The target is an HTH crp-type domain-containing protein from Thioclava.

Target sequence: MTAPLRNAEAILHCAGCAGRNHGVCGSLSDRTLARVAQRARAISVAANDRLCEEDVTCHHIALVQSGMLRMQSHSLAGRRKITGLVVPGDSIGQIIRGTRDTAIEAVIDTRLCLFESANFAQLIEQEPELRRALCHQAENWTEKARRLSLLLGAYGPASRLRALLLLAPSIMPWKALPDGGGVLTMLLPRQDIADLIATTQETVSRSLHQFQKDGLIDILNARQFRLNDLEALSEGLEEIVHH

Starting binder sequence: SFDEALEALRRFFRELRESDDDDGSAEQFLIAFQFLQYFQFNPPFDDDDDLEQFFAFFLRFIRRR

Backbone model:
């Protein structure tokens, strides 16, 4: 673990942080943000490395500064399921120590603000703005979880993939184009996509090629897609993508 | 059910957010946040009994106030 940020470093750190205007941090005044940042330690996690060293996730809260984490578990049969993504401005907290079946890993190189749980609990007691921002994040997560449950239970893999493509501009690099579409950089490799939407990598690949054949997207390279028609992509998914 | 548990969690966090109560709300938040993250890592998949026990425990916890 690195040393806690000094006051001057904390101020400069938040000014350049991708999460400053989103999620938990985006709801905080500059004064409250400075107090929260003074209690943080900065760490980096390389792509595909686990955040979850045995003590970190049990005793720490993390706020994502840049990058992306995936939350994952394994079924009894050993199949990986990605149960959530954690993006700049999001928190991920102390996890009930469980089985070796759960992990938090970096999708890409990720920087985090870490807090010991006791220090974070003190901040929550002392800073009503932080407490309210975290409650709001929790409320939003429960609504997203309900929509994901509906998506996985009532829709097929192609529709699930369309829903992911429609969500991705809000959490992954996106360059809007004048015609209403845009270029998406998909941060998740094909296997991660498959494990997030509960299908196979082969099905993901076939669905992407079918979407291109239908004119919905252009596959520019392994990681970049032009989304040509957001309205068409959203057809039949109004319950999932409107909120 | 899972939907009912999520709505109870959402309502609980909304009530905490709107509350002026400074007495014990941080502790309640941290415990509820742990339950929320447990659901995120262990969505009900194969065994409804575990979900029902977890939900019953959570409801008893939030009703203690």
């Amino acid at each position: 673990m690195t040393a806690p940020l000094r006051n001057a470093e904390a101020i400069l750190h938040c000014a350049g942080c991708a999460g400053r205007n989103h999620g938990v941090c985006g709801s905080l005044s500059d004064r409250t943000l400075a107090r929260v940042a003074q209690r943080a330690r900065a760490i980096s996690v390389a792509a595909n490395d686990r955040l979850c060293e045995e003590d970190v996730t049990c005793h720490h809260i993390a706020l994502v500064q840049s990058g992306m984490l995936r939350m994952q578990s394994h079924s009894l049969a050993g199949r990986r399921k990605i149960t959530g993504l954690v993006v700049p401005g999001d928190s991920i907290g102390q996890i009930i120590r469980g089985t070796r079946d759960t992990a938090i890993e970096a999708v890409i190189d990720t920087r985090l603000c870490l807090f010991e749980s006791a220090n974070f609990a003190q901040l929550i007691e002392q800073e009503p703005e932080l407490r309210r921002a975290l409650c709001h994040q929790a409320e939003n997560w429960t609504e997203k979880a309900r929509r994901l449950s509906l998506l996985l239970g009532a829709y097929g893999p192609a529709s699930r993939l369309r829903a992911l493509l429609l969500l991705a501009p809000s959490i992954m690099p996106w360059k809007a184009l004048p015609d209403g579409g845009g270029v998406l950089t998909m941060l998740l490799p094909r296997q991660d996509i498959a494990d997030l939407i509960a299908t196979t990598q082969e099905t993901v690949s076939r669905s992407l090629h079918q979407f291109q054949k239908d004119g919905l997207i252009d596959i520019l390279n392994a990681r970049q897609f032009r989304l040509n028609d957001l309205e068409a992509l959203s057809e039949g998914l109004e319950e999932i993508v409107h909120h | 059910s899972f939907d009912e548990a999520l709505e109870a969690l959402r309502r609980f966090f909304r009530e905490l957010r709107e509350s002026d109560d400074d007495d014990g709300s941080a502790e309640q938040f941290l415990i509820a946040f742990q339950f929320l993250q447990y659901f995120q890592f262990n969505p009900p998949f194969d065994d409804d009994d575990d979900l029902e026990q977890f939900f019953a425990f959570f409801l008893r916890f939030i009703r203690r106030r």

The structures described here are computed models, and each effect on binding comes from a computed interface score, not from a measurement.

## Round 1: F13L/F41A

Both edits shortened large aromatic side chains. Phe13, on the binder's first helix, sat against the target's Cys135 and Ala138. Phe41, near the end of the second helix, reached into a cluster made by the target's Met71, Ile92, Ile95, Thr102 and Ile104, while its backbone hydrogen-bonded to Ser73.

Predicted binding was greatly reduced, and the best design so far stayed as it was. The model could not place this variant with confidence, so its new contacts can't be read. A likely reason is that alanine gives up most of the greasy surface Phe41 offered, though the pair was never separated and F13L may share the blame.

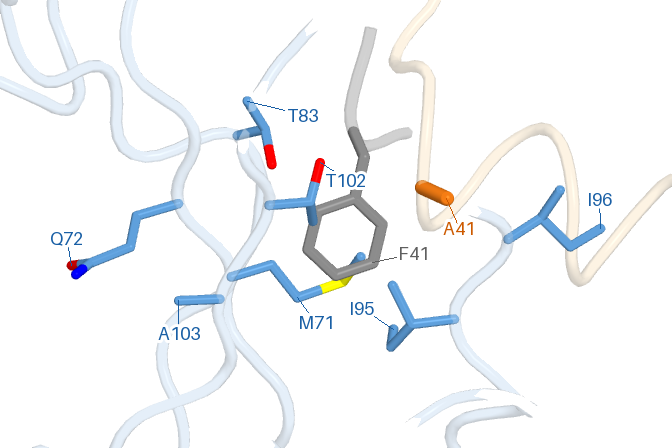
Close-up of F41A with the target's Met71, Gln72, Thr83, Ile95, Ile96, Thr102 and Ala103; the old side chain is gray, the new one orange and the target's residues blue. Dashes in these pictures mark polar contacts in a single prediction; the text goes by what most predictions agree on, which may be fewer bonds.

## Round 2: N42R

Asn42 lies in the loop just after the second helix, where it made only marginal contact with the target's Thr102. The edit put a long, positively charged side chain there.

Predicted binding was essentially unchanged, and the edit was not carried forward. Arg42 found no lasting partner on the target. Elsewhere, binder Asp21 gained a salt bridge with the target's Arg131, while Glu7 lost its salt bridge with Arg146 and Phe41 lost its contact with Ile95. These shifts may simply have offset one another.

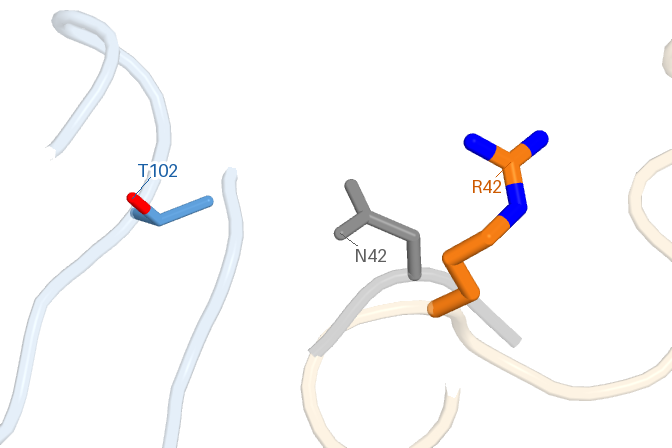
Close-up of N42R with the target's Thr102.

## Round 3: R14Y/F29W

Arg14, on the first helix, lay alongside the target's Glu139. Phe29, on the second helix, was held among Ile124, Leu134 and Cys135. The edits replaced a charged residue with an aromatic one and an aromatic residue with a larger one.

The pair scored far below the best design so far, which was kept. No reliable placement came out of the model, so the contacts cannot show what failed. Tryptophan may be too bulky for the space Phe29 filled, but R14Y also removed a positive charge beside Glu139, and the two effects can't be told apart.

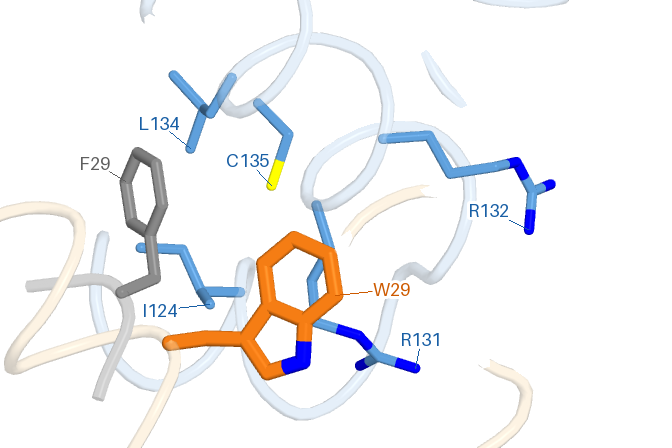
Close-up of F29W with the target's Ile124, Arg131, Arg132, Leu134 and Cys135.

## Round 4: L9R/L36R

Two leucines became arginines. Leu9, on the first helix, only grazed the target's Thr142. Leu36, on the second helix, was nestled against Ala138 and Trp141.

Together the edits were predicted to impair binding severely, and neither was kept. Again the complex was not modelled confidently. The probable problem is charge in a greasy place: an arginine at 36 would have to sit where leucine met Ala138 and Trp141. L9R was not tested alone, so its share is unknown.

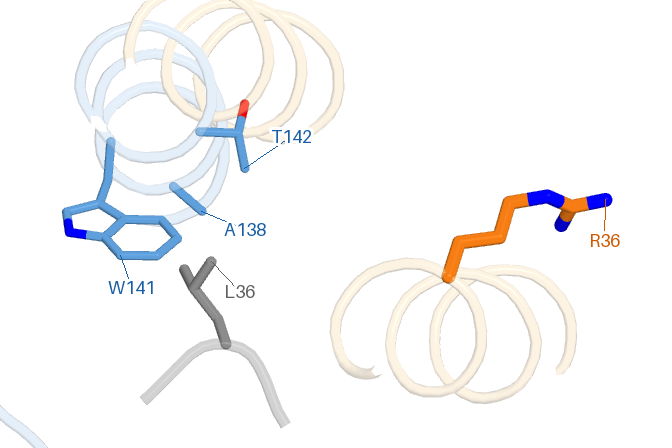
Close-up of L36R, laid onto the earlier design's pose, with the target's Ala138, Trp141 and Thr142.

## Round 5: Q34E

Gln34, on the second helix, rested against the target's Ile96. Glutamate is nearly the same size but carries a negative charge.

Predicted binding improved, and Q34E was carried forward into the best design so far. Glu34 still touched Ile96 and formed no salt bridge of its own. Around it, binder Arg14 gained a salt bridge with Glu139, Asp22 met Pro128 and Ala26 met Arg131, while Arg10, Tyr38 and Gln40 each lost a contact. The direct contacts don't explain the gain; a negative charge may simply suit a target surface rich in arginine.

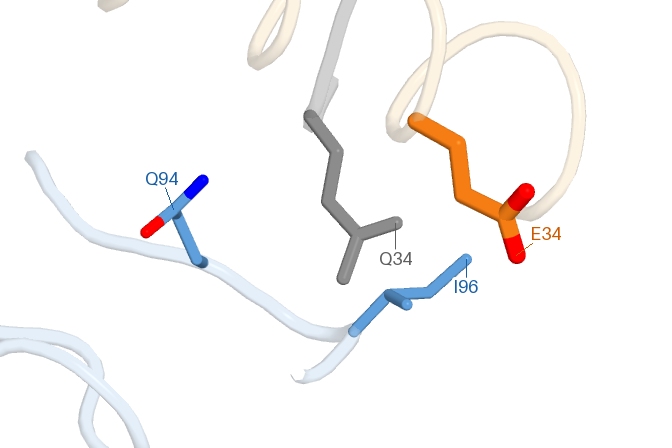
Close-up of Q34E with the target's Gln94 and Ile96.

## Round 6: Q37Y

This round started from the design carrying Glu34. Gln37, in the middle of the second helix, used its side chain to hydrogen-bond to the backbone of the target's Gly93 and Ile95, and it also touched Gln94. The edit introduced a bulkier aromatic side chain that still has a polar end.

The variant scored below the best design so far, and Gln37 was retained. Tyr37 did find partners, touching Ile61, Ser91, Ile92 and Gly93 and hydrogen-bonding to Ser91. Meanwhile Leu6, Phe13 and Phe29 each lost a target contact, even as binder Asp20 gained salt bridges with Arg131 and Arg132. The likely cost was the loss of glutamine's hydrogen bonds to the target backbone, which tyrosine's new contacts did not repay.

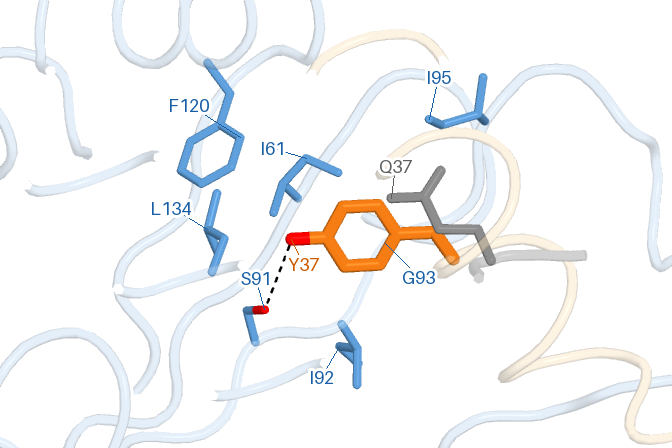
Close-up of Q37Y with the target's Ile61, Ser91, Ile92, Gly93, Ile95, Phe120 and Leu134.

## Round 7: F13I/A26N/F41N

Phe13 still lay against the target's Cys135 and Ala138. Ala26, near the start of the second helix, touched Arg131. Phe41 contacted Met71, Ile92, Gly93, Gln94, Thr102 and Ile104, with a backbone hydrogen bond to Thr102. The edits made two of these positions more polar and swapped an aromatic ring for a branched aliphatic chain at the third.

Predicted binding fell sharply, so none of the three was adopted. The model gave no dependable view of the new contacts. Asparagine's small, polar side chain is a poor substitute for Phe41 among Met71, Ile92 and Ile104, which is a plausible cause, but the edits were not tested singly.

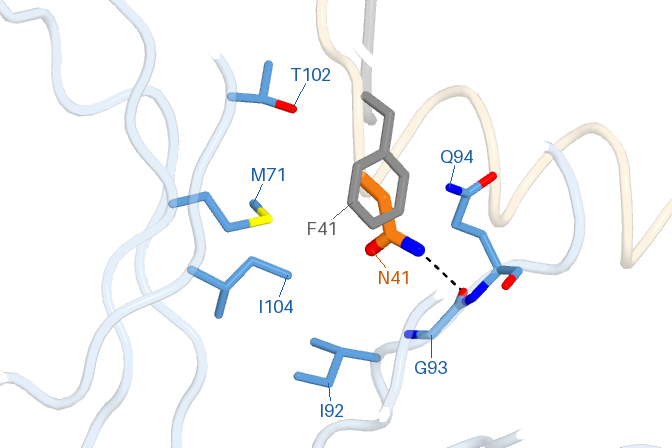
Close-up of F41N with the target's Met71, Ile92, Gly93, Gln94, Thr102 and Ile104.

## Round 8: E34L/F39M/N42Y

Glu34 touched the target's Ile96, Phe39 lay against Trp141 late in the second helix, and Asn42 now contacted Arg100 from the loop. The edits removed a charge, replaced an aromatic ring with a flexible chain and added a ring in the loop.

This combination scored far below the best design so far, which did not change. Its interface could not be modelled with confidence. Methionine cannot offer Trp141 the aromatic partner that Phe39 did, which may have contributed, but nothing isolates that edit from the other two.

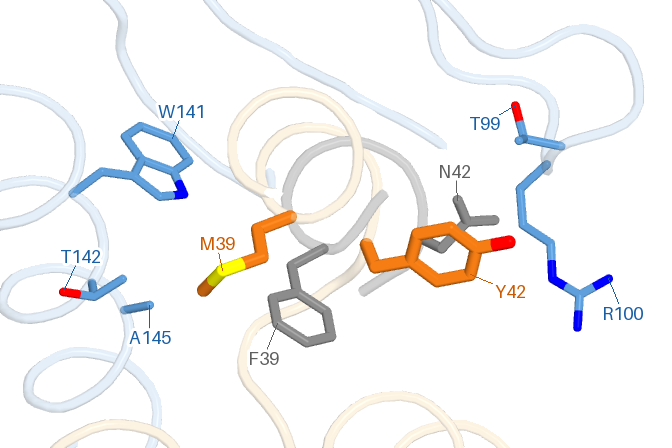
Close-up of N42Y and F39M with the target's Thr99, Arg100, Trp141, Thr142 and Ala145.

## Round 9: N42R

The edit from round 2 was tried again, now with Glu34 in place. This time Asn42 began in contact with the target's Arg100.

Here N42R was predicted to impair binding badly, and Asn42 stayed. Arg42 settled on no target residue. Phe33 lost Ile124, Gln37 lost its hydrogen bond to the backbone of Ile95, and Phe41 lost Ile92; Gln40 gained a backbone hydrogen bond to Thr83. Repulsion between Arg42 and Arg100 would fit, since the starting design had no contact with Arg100 to lose. Even so, the size of the drop is not fully explained.

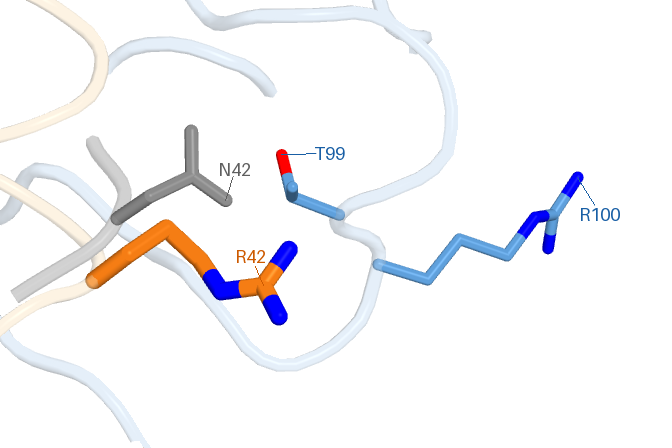
Close-up of N42R with the target's Thr99 and Arg100.

## Round 10: L6D/E34R

Leu6, near the start of the first helix, was set against the target's Thr142, Ala145 and Arg146. Glu34 kept its contact with Ile96. One edit turned a greasy residue into an acid, and the other reversed a charge.

Predicted binding was much reduced, and both edits were dropped. No trustworthy pose emerged. Aspartate might have attracted Arg146, but it is short and charged and would lose leucine's greasy contact with Ala145. E34R could equally be responsible.

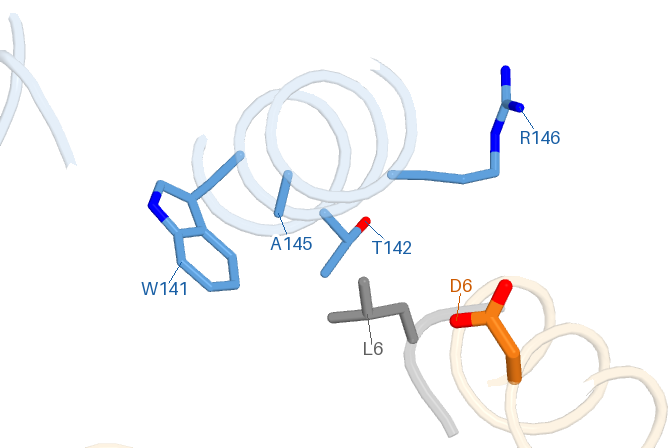
Close-up of L6D, laid onto the earlier design's pose, with the target's Trp141, Thr142, Ala145 and Arg146.

## Round 11: G24K/L30F

Gly24, at the start of the second helix, had no steady contact with the target. Leu30, further along that helix, sat against the target's Ala121, Ile124 and Glu125. The edits added a positive charge at one site and an aromatic ring at the other.

The pair was predicted to improve binding, and both edits joined the best design so far. Lys24 still touched nothing on the target, and Phe30 kept all three of leucine's partners. Phe33 lost Ile124, and Asn42 lost Arg100. The larger ring may cover Ala121 and Ile124 more fully, but the two edits were never separated.

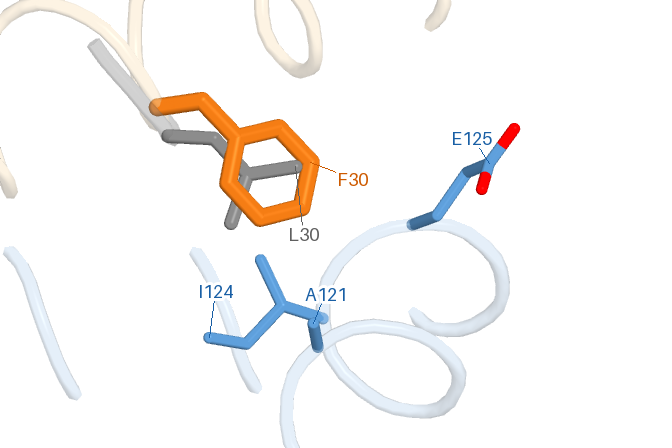
Close-up of L30F with the target's Ala121, Ile124 and Glu125.

## Round 12: E7Y/E34Y/Q40Y

Three tyrosines went in at once. Glu7, on the first helix, lay close to the target's Glu143, a like charge. Glu34 touched Ile96, and Gln40, on the second helix, touched Trp141.

The triple edit scored far below the best design so far and was not kept. The model did not commit to a placement. Relieving the clash of charges at Glu7 was evidently not enough; crowding from the added bulk is one possible reason, though the contacts can't confirm it or single out a position.

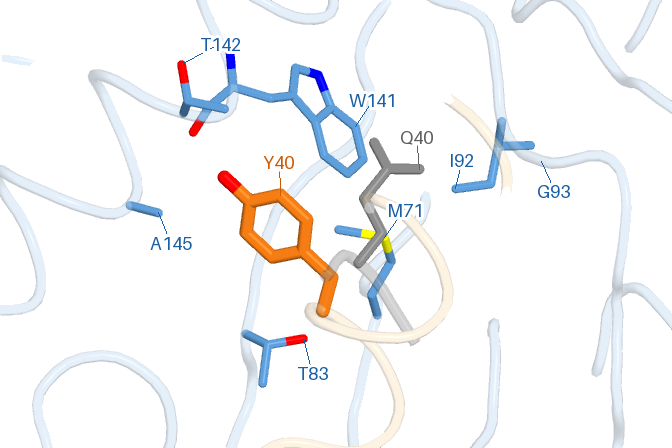
Close-up of Q40Y with the target's Met71, Thr83, Ile92, Gly93, Trp141, Thr142 and Ala145.

## Round 13: S1M/A26K/R63A

Ser1, at the binder's start, and Arg63, on its third helix, had no steady target contact. Ala26 touched the target's Arg131. The edits put a greasy residue at the start, lengthened and charged position 26, and removed a charge from the third helix.

Predicted binding improved, and all three edits were carried forward. Met1 and Ala63 remained clear of the target, while Lys26 reached both Glu125 and Arg131. Asp3 gained a hydrogen bond to Ser149, Arg10 met Thr142 and Phe33 regained Ile124, against losses at Leu16 and Asp22. Lysine's attraction to Glu125 may have helped despite Arg131 nearby, but no edit was tested alone.

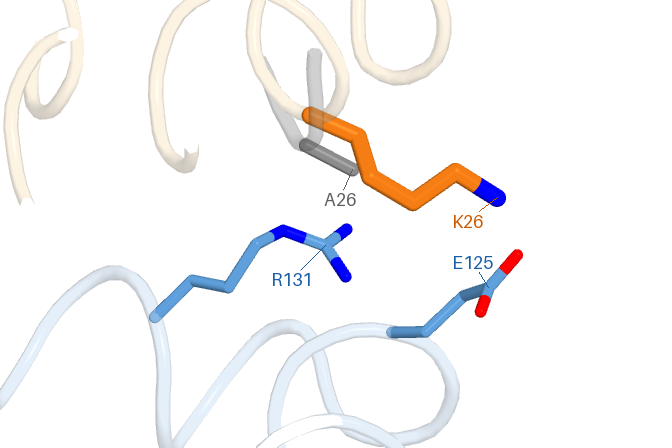
Close-up of A26K with the target's Glu125 and Arg131.

## Round 14: F13L/F29Y

Phe13 faced the target's Cys135 and Ala138, and Phe29 faced Ile124, Arg131, Leu134 and Cys135. One edit removed a ring; the other added a hydroxyl to one.

Predicted binding dropped steeply, and both phenylalanines were kept. Leu13 touched Ala138 and Glu139 but not Cys135. Tyr29 lost Ile124 and Leu134, keeping Arg131 and Cys135 and adding Arg132. Asp3 also lost its hydrogen bond to Ser149. Tyrosine's polar hydroxyl probably suits the greasy Ile124 and Leu134 poorly, though F13L may have contributed.

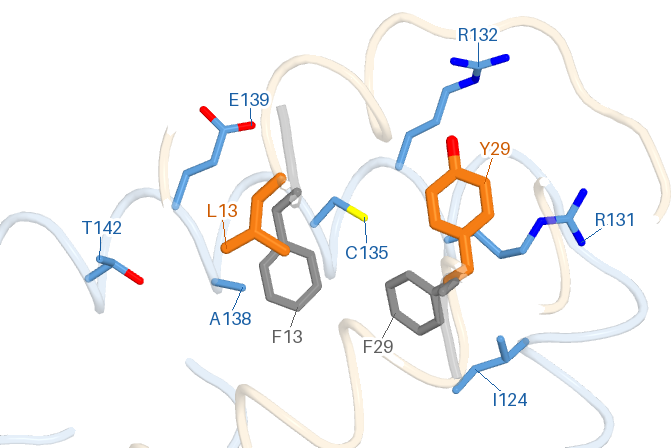
Close-up of F29Y and F13L with the target's Ile124, Arg131, Arg132, Cys135, Ala138, Glu139 and Thr142.

## Round 15: F13L/F29Y/Q37Y

The previous pair was combined with Q37Y. Gln37 was still hydrogen-bonding through its side chain to the backbone of the target's Gly93 and Ile95, with Gln94 alongside.

The triple edit also scored far below the best design so far, which was left unchanged. Tyr29 again lost Ile124 and Leu134, though Leu13 kept Cys135 and Ala138. Tyr37 touched Ile61, Ile92, Gly93 and Ile95 and hydrogen-bonded to Ser91, while Leu6 lost Trp141 and Ala145. As in round 6, the new tyrosine contacts probably did not replace glutamine's backbone hydrogen bonds.

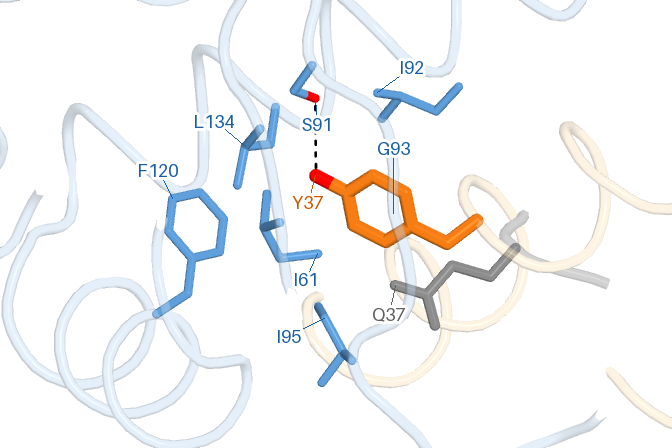
Close-up of Q37Y with the target's Ile61, Ser91, Ile92, Gly93, Ile95, Phe120 and Leu134.

## The final design

The best design overall came from round 13. It carries Q34E, G24K, L30F, S1M, A26K and R63A, and it scored far above the start, with a confidently modelled interface.

Final binder sequence: MFDEALEALRRFFRELRESDDDDKSKEQFFIAFEFLQYFQFNPPFDDDDDLEQFFAFFLRFIARR

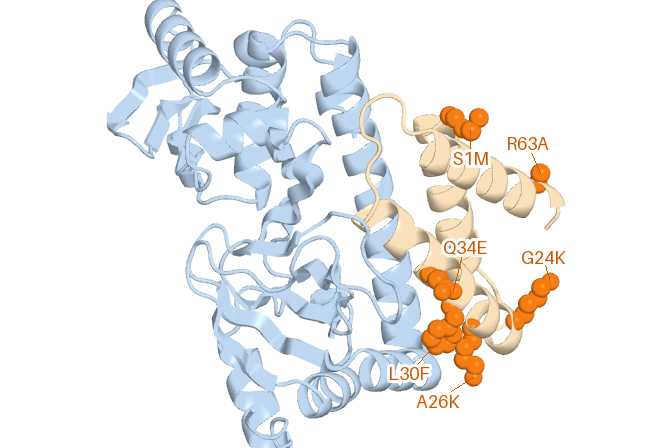
The whole final complex, with the target pale blue, the binder pale orange and the side chains that differ from the start shown as orange spheres.

## What this target wants from a binder

The predictions favor a greasy, largely aromatic face across the binder's first two helices. Phe29 belongs against Ile124, Leu134 and Cys135, and Phe41 among Met71, Ile92 and Ile104. Phe13 belongs beside Cys135 and Ala138, with Leu6 and Leu36 near Trp141. Every variant that changed one of these residues fared far worse, but always alongside other edits, so their individual weights remain uncertain. Phenylalanine at 30 is favored too, though it arrived together with G24K.

Polar positions need equal care. Gln37 should keep its side-chain hydrogen bonds to the target backbone; tyrosine there was unfavorable even alone. Glutamate at 34 has the clearest support, having improved the score by itself. Lysine at 26, within reach of Glu125, is promising but unisolated.

What the predictions advise against is charge or small polar groups in the greasy patches, and extra bulk where phenylalanine already fits. Arginine at 42 is best avoided as well: it was neutral in the starting design but costly once Glu34 was present, a reminder that an edit's effect depends on the design around it.